# Shaping a minibinder against prefoldin subunit 6

The target is prefoldin subunit 6 from Kickxellaceae, part of a chaperone complex that assists protein folding. Its site combines two helices with neighbouring strands, one of which pairs with the first strand of a 72-residue minibinder. All structures and effects on binding described here are computed, not measured.

Target sequence: MAEKRQALEKVTMALQELRKEQATLVSNHQKLDSQLQENEIVEKEFKHLKDNARIYKLIGPVLVPQEKAEATTNVQKRLEYIRDELKRVDARLKKLSEDQQTTSMDAYKLQMELQNASTSASA

Starting binder sequence: GVDVFVPVRREAAERAVRYLRERGYRAAIFRGEKDGDPDIVPVVLFAEDDEEAEEQIRLLKEFLERLAAEAQ

Folding the sequences together gives this model.
């Protein structure tokens, strides 16, 4: 009885932690999606670069020229980073969903066992 | 054309891009994890030539100065 009640408390706390992590990951996913959409605008513009295009970076009051190939690589690297982060968040959300299902089943089984044991003792 | 990456404070970047877009310019925010200060994001200005690029930089600087004055 005490052993099973203590196990139920641990499983219930684990569920709460899983739900808390899920909420954080959903928020992070929304931020990454917004970042992806804006950076895809930049990628689209870079696909239409003409051969004579010039690219600069403003550092203080000075325009510093950037090579087209380097700038294109930097855009693609940032997109790859965001897409990779989205994949990681999606994979963790899938795992959390699976863990929540398993943990919820464990809690349900423990709750039924505690309820059945209490009923049997009263009989 | 001429593309310029301008470092802008994160809280001002969306307003700055909207301001430029309302005036017919092509601008965007290049977001993501950034090496260095996380409160600074690149705003990209897409200009047809050097004259347009300089005008966009001037407008952007004036707008950011007005925002800083409003915060005081």
């Amino acid at each position: 009885m005490a052993e099973k009640r203590q196990a139920l408390e641990k499983v219930t706390m684990a569920l709460q932690e899983l739900r808390k992590e899920q909420a954080t990951l959903v928020s992070n996913h929304q931020k990454l999606d917004s970042q992806l959409q804006e950076n895809e605008i930049v990628e689209k513009e870079f696909k239409h670069l003409k051969d004579n295009a010039r690219i600069y970076k403003l550092i203080g009051p000075v325009l510093v020229p950037q090579e087209k190939a380097e700038a294109t690589t930097n855009v693609q690297k940032r997109l790859e980073y965001i897409r990779d982060e989205l994949k990681r968040v999606d994979a963790r959300l899938k795992k959390l969903s699976e863990d929540q299902q398993t943990t919820s089943m464990d809690a349900y089984k423990l709750q039924m066992e505690l309820q059945n044991a209490s009923t049997s003792a009263s009989a | 054309g001429v593309d310029v990456f301008v470092p802008v404070r994160r809280e001002a970047a969306e307003r700055a891009v909207r301001y430029l877009r309302e005036r017919g310019y092509r601008a965007a925010i290049f977001r993501g994890e950034k090496d260095g200060d996380p409160d600074i994001v690149p705003v990209v200005l897409f200009a047809e030539d050097d004259e347009e690029a300089e005008e966009q930089i001037r407008l952007l600087k004036e707008f950011l100065e007005r925002l800083a004055a409003e915060a005081q």

Each variant makes one change to the binder and is compared with the reference, the best design so far. A change is carried forward only where stated.

## Around target Glu45 and the binder loops

Binder Phe46 rests against target Val42 and Glu45. What does changing Phe46 to Lys do?

Result: Predicted affinity falls, and no reliable pose emerges. Lysine is probably a poor substitute for the ring's broad nonpolar face.

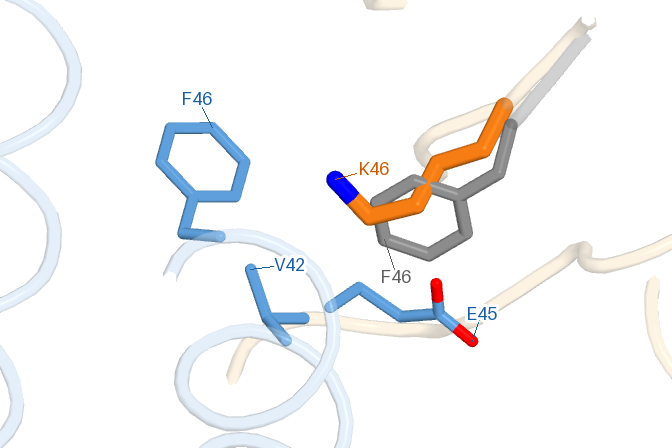
Phe46 to Lys, laid onto the reference pose, with the old side chain gray, the new one orange and target Val42, Glu45 and Phe46 blue. The close-ups each come from a single predicted structure, whose polar contacts are dashed; the text follows the consensus of the predictions, so the two can differ.

Binder Arg26, in a loop, forms a salt bridge with target Glu45. How does Arg26 to Lys fare?

Result: Predicted affinity holds about steady. Lysine lies against Glu45 and keeps the bridge, suggesting that either positive side chain serves.

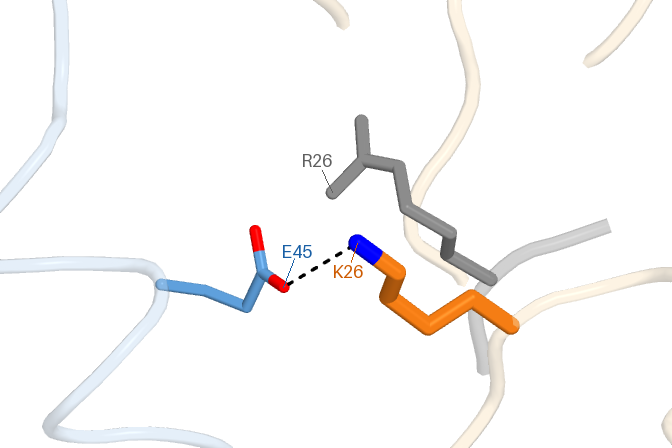
Arg26 to Lys beside target Glu45.

What if that bridge partner of target Glu45 becomes aromatic, with Arg26 to Tyr?

Result: Predicted affinity falls, and the binder's placement is uncertain. Tyrosine's lack of positive charge is the likely cause.

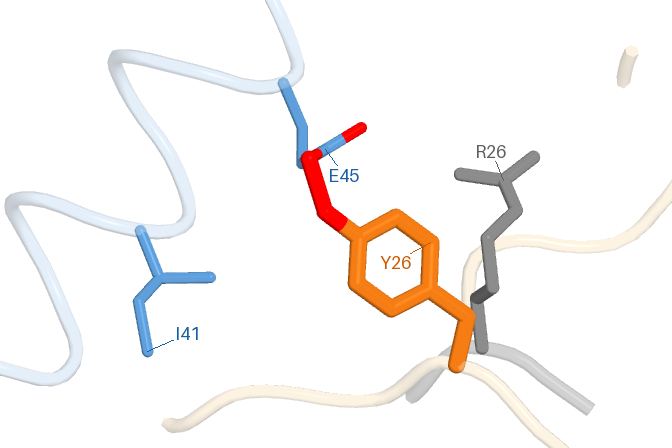
Arg26 to Tyr with target Ile41 and Glu45.

Binder Glu33, in another loop, only grazes target Tyr81. What follows from Glu33 to Asn?

Result: There is little difference in predicted affinity. Asparagine makes no lasting contact, and apparently little was there to lose.

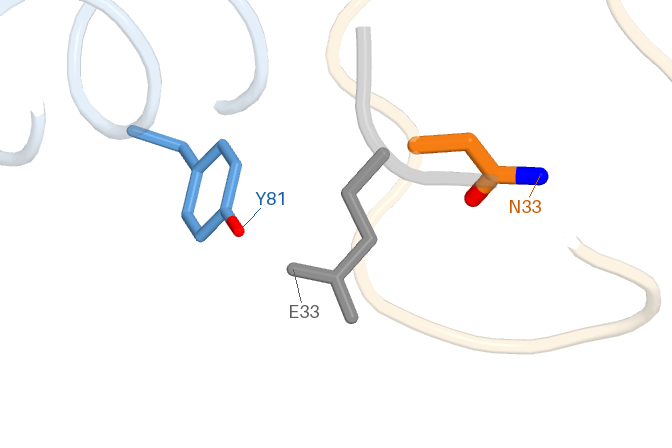
Glu33 to Asn near target Tyr81.

What happens when Phe46 to His replaces the binder's third-strand ring against target Val42 and Glu45?

Result: Predicted affinity falls, with no dependable pose. A smaller, more polar ring seems insufficient for this patch.

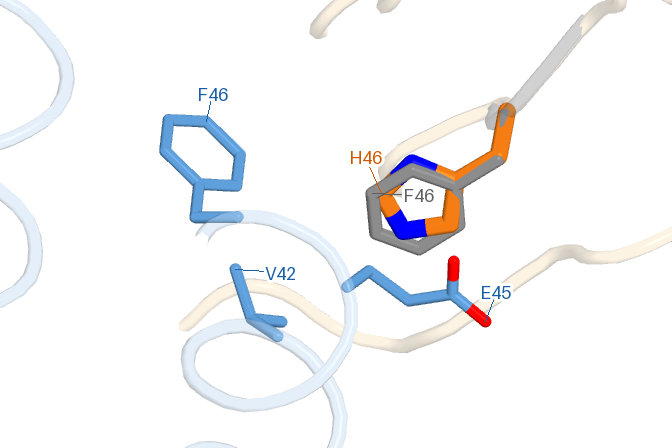
Phe46 to His, laid onto the reference pose, with target Val42, Glu45 and Phe46.

## The binder's first two strands and the following loop

Binder Val2, on the first strand, lies against target Tyr56. What does Val2 to Tyr do?

Result: Predicted affinity falls, and the complex cannot be modelled with confidence. The larger ring may crowd the paired strands.

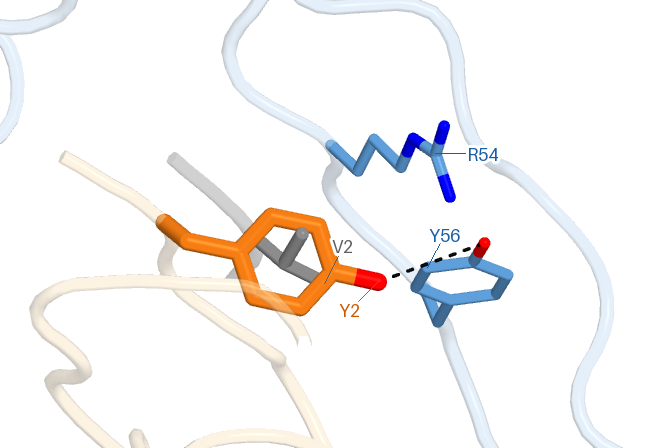
Val2 to Tyr with target Arg54 and Tyr56.

Binder Ala28, on the second strand, touches target Ile41. How does Ala28 to Leu compare?

Result: Predicted affinity falls. No clear pose is found, possibly because there is little room against the target helix.

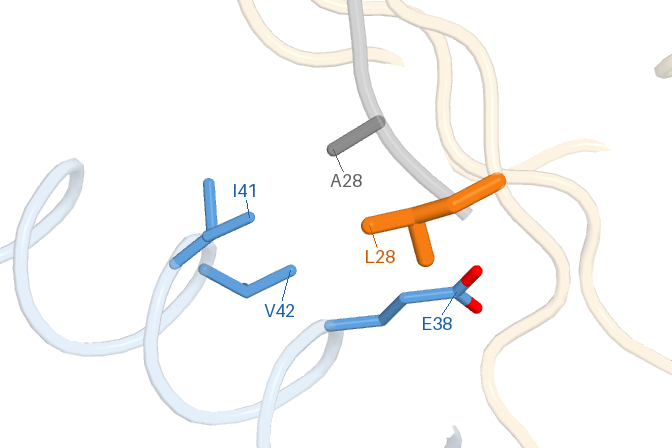
Ala28 to Leu with target Glu38, Ile41 and Val42.

Binder loop residue Lys34 has no stable target contact. What comes of reversing its charge, Lys34 to Glu?

Result: Predicted affinity rises, and this variant becomes the reference. Glutamate has no stable partner either, so contacts do not explain the gain, though longer-range electrostatics might.

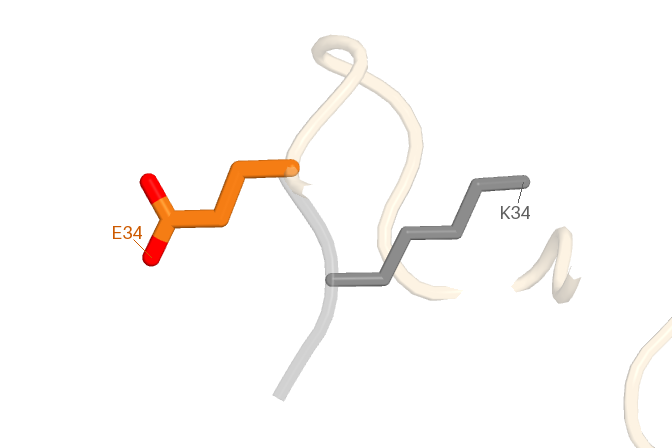
Lys34 to Glu, with no target residue close enough to draw.

Binder Phe30, in the same loop, nestles among target Asn39, Val42, Asn74, Val75 and Arg78. What does Phe30 to Pro do?

Result: Predicted affinity falls sharply, leaving no trustworthy pose. Proline removes a ring that spans both target helices and may also distort the loop.

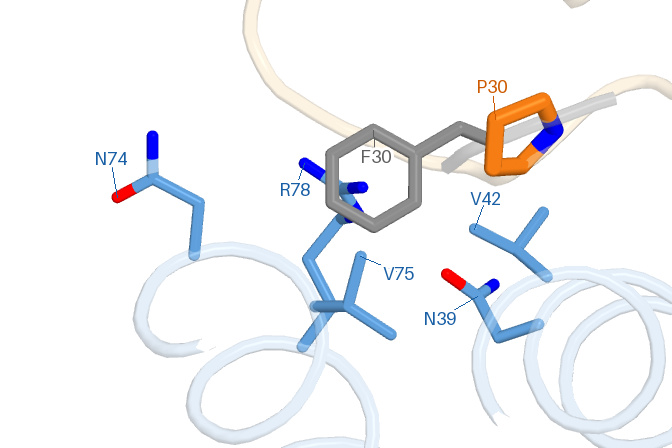
Phe30 to Pro with target Asn39, Val42, Asn74, Val75 and Arg78.

What if that ring between the target helices gives way to an acid, Phe30 to Glu?

Result: Predicted affinity falls. Glutamate lies against target Arg78, forms a salt bridge with it and makes a backbone hydrogen bond to target Asn39. However, binder Pro7 loses target Leu58, and binder Arg31 loses target Gln35 and Asn39. The charge pair apparently cannot replace the ring's packing.

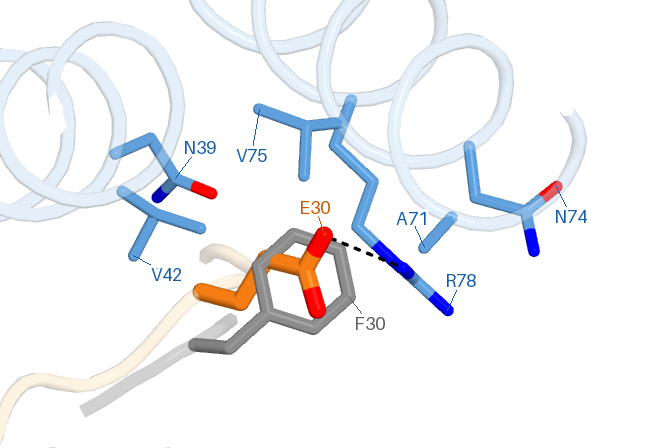
Phe30 to Glu with target Asn39, Val42, Ala71, Asn74, Val75 and Arg78.

## The paired strands

Binder Val4 only brushes target Tyr56, Leu58 and Leu63. How does Val4 to Leu fare?

Result: Predicted affinity falls steeply, and the pose is uncertain. Such light contacts do not explain the loss; valine's stronger preference for strands may matter.

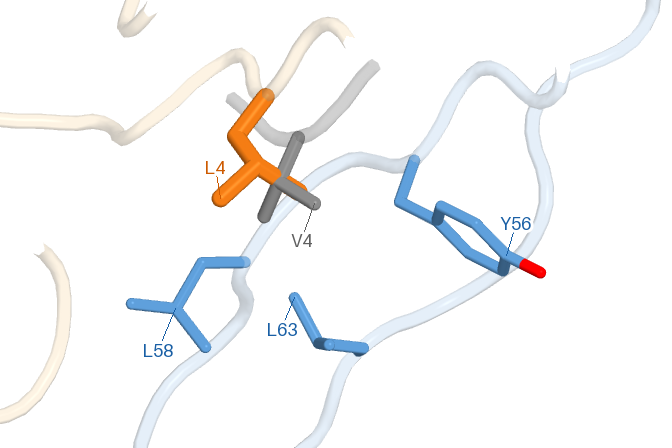
Val4 to Leu with target Tyr56, Leu58 and Leu63.

Binder Phe5 presses against target Phe46, Ile55 and Lys57, while its backbone pairs with target Tyr56 and Leu58. What does Phe5 to Glu do?

Result: There is a large fall in predicted affinity, with no reliable pose. Burying a charge in this largely nonpolar patch is probably costly.

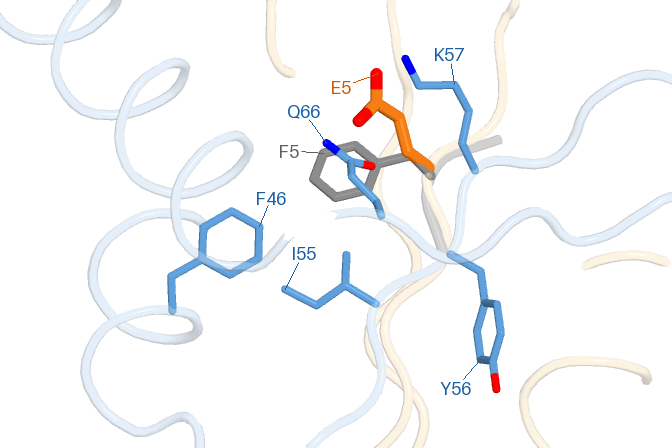
Phe5 to Glu with target Phe46, Ile55, Tyr56, Lys57 and Gln66.

## Across the target helices

Binder Gly32 lies just within reach of target Arg78. What follows from Gly32 to Glu?

Result: Predicted affinity is essentially unchanged. Glutamate rests against Arg78 without forming a salt bridge, a contact that seems to add little.

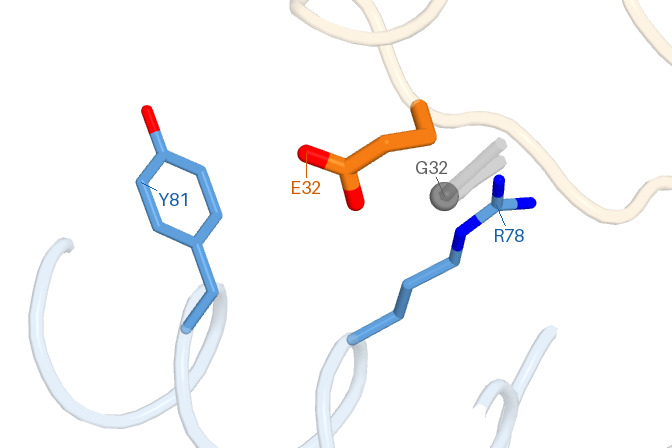
Gly32 to Glu with target Arg78 and Tyr81.

Binder Phe46 still covers target Val42 and Glu45. How does Phe46 to Lys fare now that the binder carries Glu34?

Result: Predicted affinity falls sharply, again without a convincing pose. The nonpolar ring appears important in this reference too.

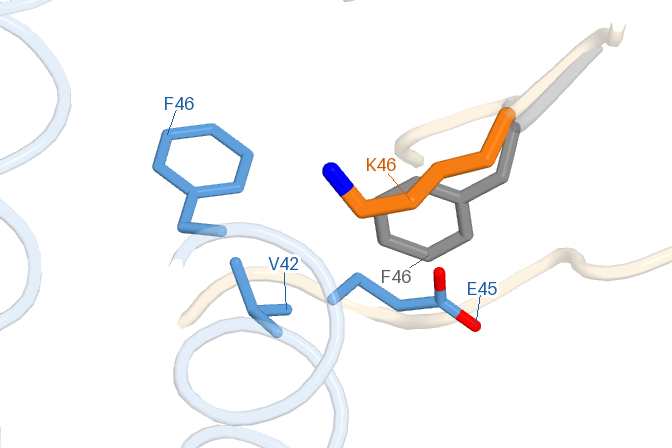
Phe46 to Lys, laid onto the reference pose, with target Val42, Glu45 and Phe46.

Binder loop residue Arg31 touches target Gln35 and makes a backbone hydrogen bond to target Asn39. What does Arg31 to Asp do?

Result: Predicted affinity rises, giving a new reference. Aspartate keeps both contacts, and binder Glu34 gains a salt bridge with target Arg78. A more negative loop may suit this positive neighbour.

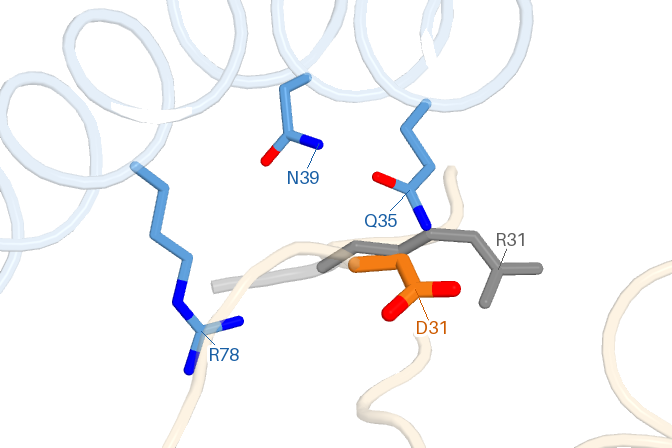
Arg31 to Asp with target Gln35, Asn39 and Arg78.

Binder Glu34 now lies against target Arg78 and pairs with its charge. What about shortening it, Glu34 to Asp?

Result: Predicted affinity stays about level. Aspartate has no lasting contact, and binder Pro7 loses target Leu58. The loop's overall charge may therefore matter more than this particular bridge.

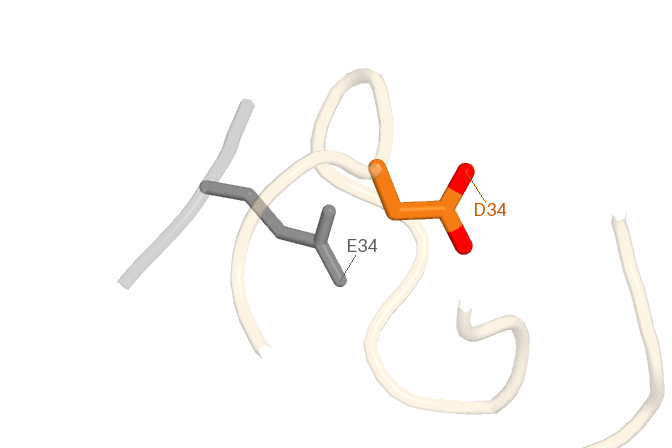
Glu34 to Asp, with the old binder laid onto the new pose and no target residue close enough to draw.

## Strand side chains facing the target

Binder Ala28 sets its methyl group against target Ile41. How does Ala28 to Gln compare?

Result: Predicted affinity falls a long way. Glutamine reaches target Ile41 and Val42, but binder Ile29 loses its backbone hydrogen bond to target Glu38. The added bulk probably pushes the strand away from the helix.

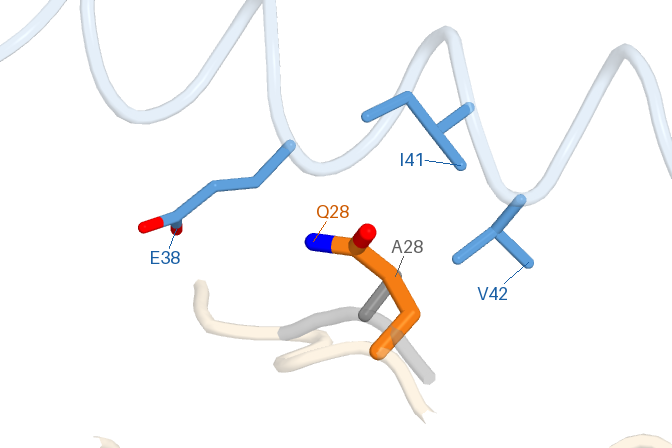
Ala28 to Gln with target Glu38, Ile41 and Val42.

Binder Asp3, on the first strand, makes backbone hydrogen bonds with target Arg54 and Tyr56. What does Asp3 to Val do?

Result: Predicted affinity rises, and the change joins the reference. Valine keeps those bonds and adds packing against target Phe46, Leu49 and Ile55, while binder Arg26 settles against target Glu45. A nonpolar, strand-favoring residue likely suits this hydrophobic patch better than an acid.

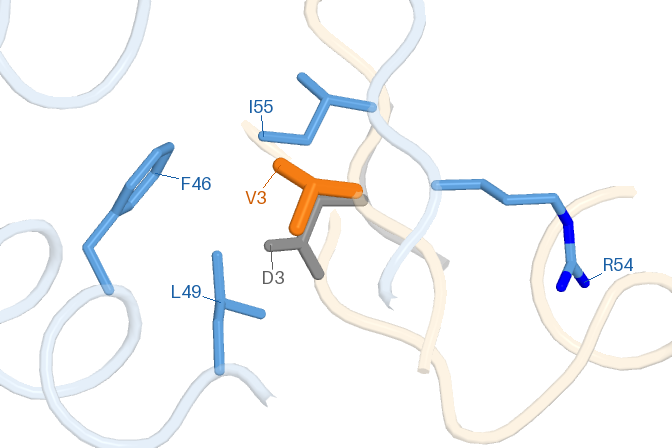
Asp3 to Val with target Phe46, Leu49, Arg54 and Ile55.

What if the small side chain facing target Ile41 becomes long and positive, with Ala28 to Lys?

Result: Predicted affinity falls steeply. Lysine touches target Ile41 and Val42, but binder Ile29 loses its hydrogen bond and packing with target Glu38, and binder Arg26 loses its packing against target Glu45. As with leucine and glutamine, size is the likely problem.

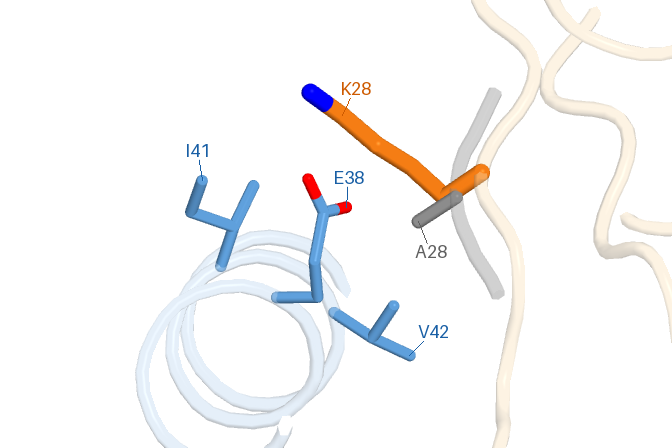
Ala28 to Lys with target Glu38, Ile41 and Val42.

## The whole interface

The best design combines Lys34 to Glu, Arg31 to Asp and Asp3 to Val. Its predicted affinity is far above that of the start, and its interface is modelled with confidence.

Final binder sequence: GVVVFVPVRREAAERAVRYLRERGYRAAIFDGEEDGDPDIVPVVLFAEDDEEAEEQIRLLKEFLERLAAEAQ

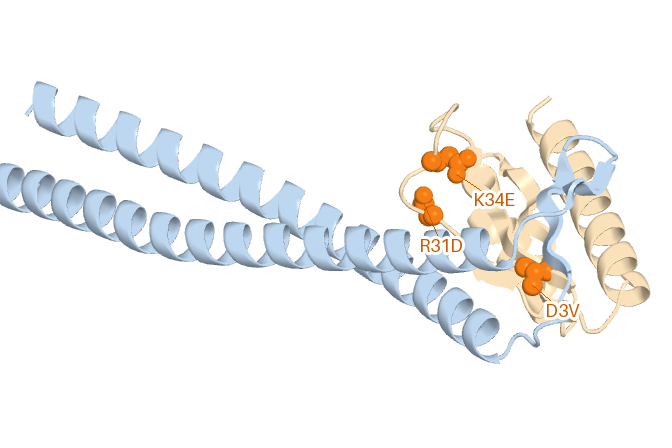
The final complex, with the target pale blue, the binder pale orange and the side chains that differ from the start as orange spheres.

The predictions favor a binder strand paired with the backbone of target Arg54, Tyr56 and Leu58, with nonpolar binder Val3 and Phe5 covering the patch around target Phe46 and Ile55. Valine is also preferred over the larger residues tried at binder positions 2 and 4.

On the helices, they favor phenylalanine at binder positions 30 and 46, both touching target Val42, a small alanine at 28, and arginine or lysine at 26 opposite target Glu45. Acidic residues at binder positions 31 and 34 suit the loop near target Arg78, while positions 32 and 33 tolerate the changes tried.

They argue against replacing the three interface phenylalanines with polar or charged residues, placing proline at binder position 30, adding bulk at 28 or removing the positive charge at 26.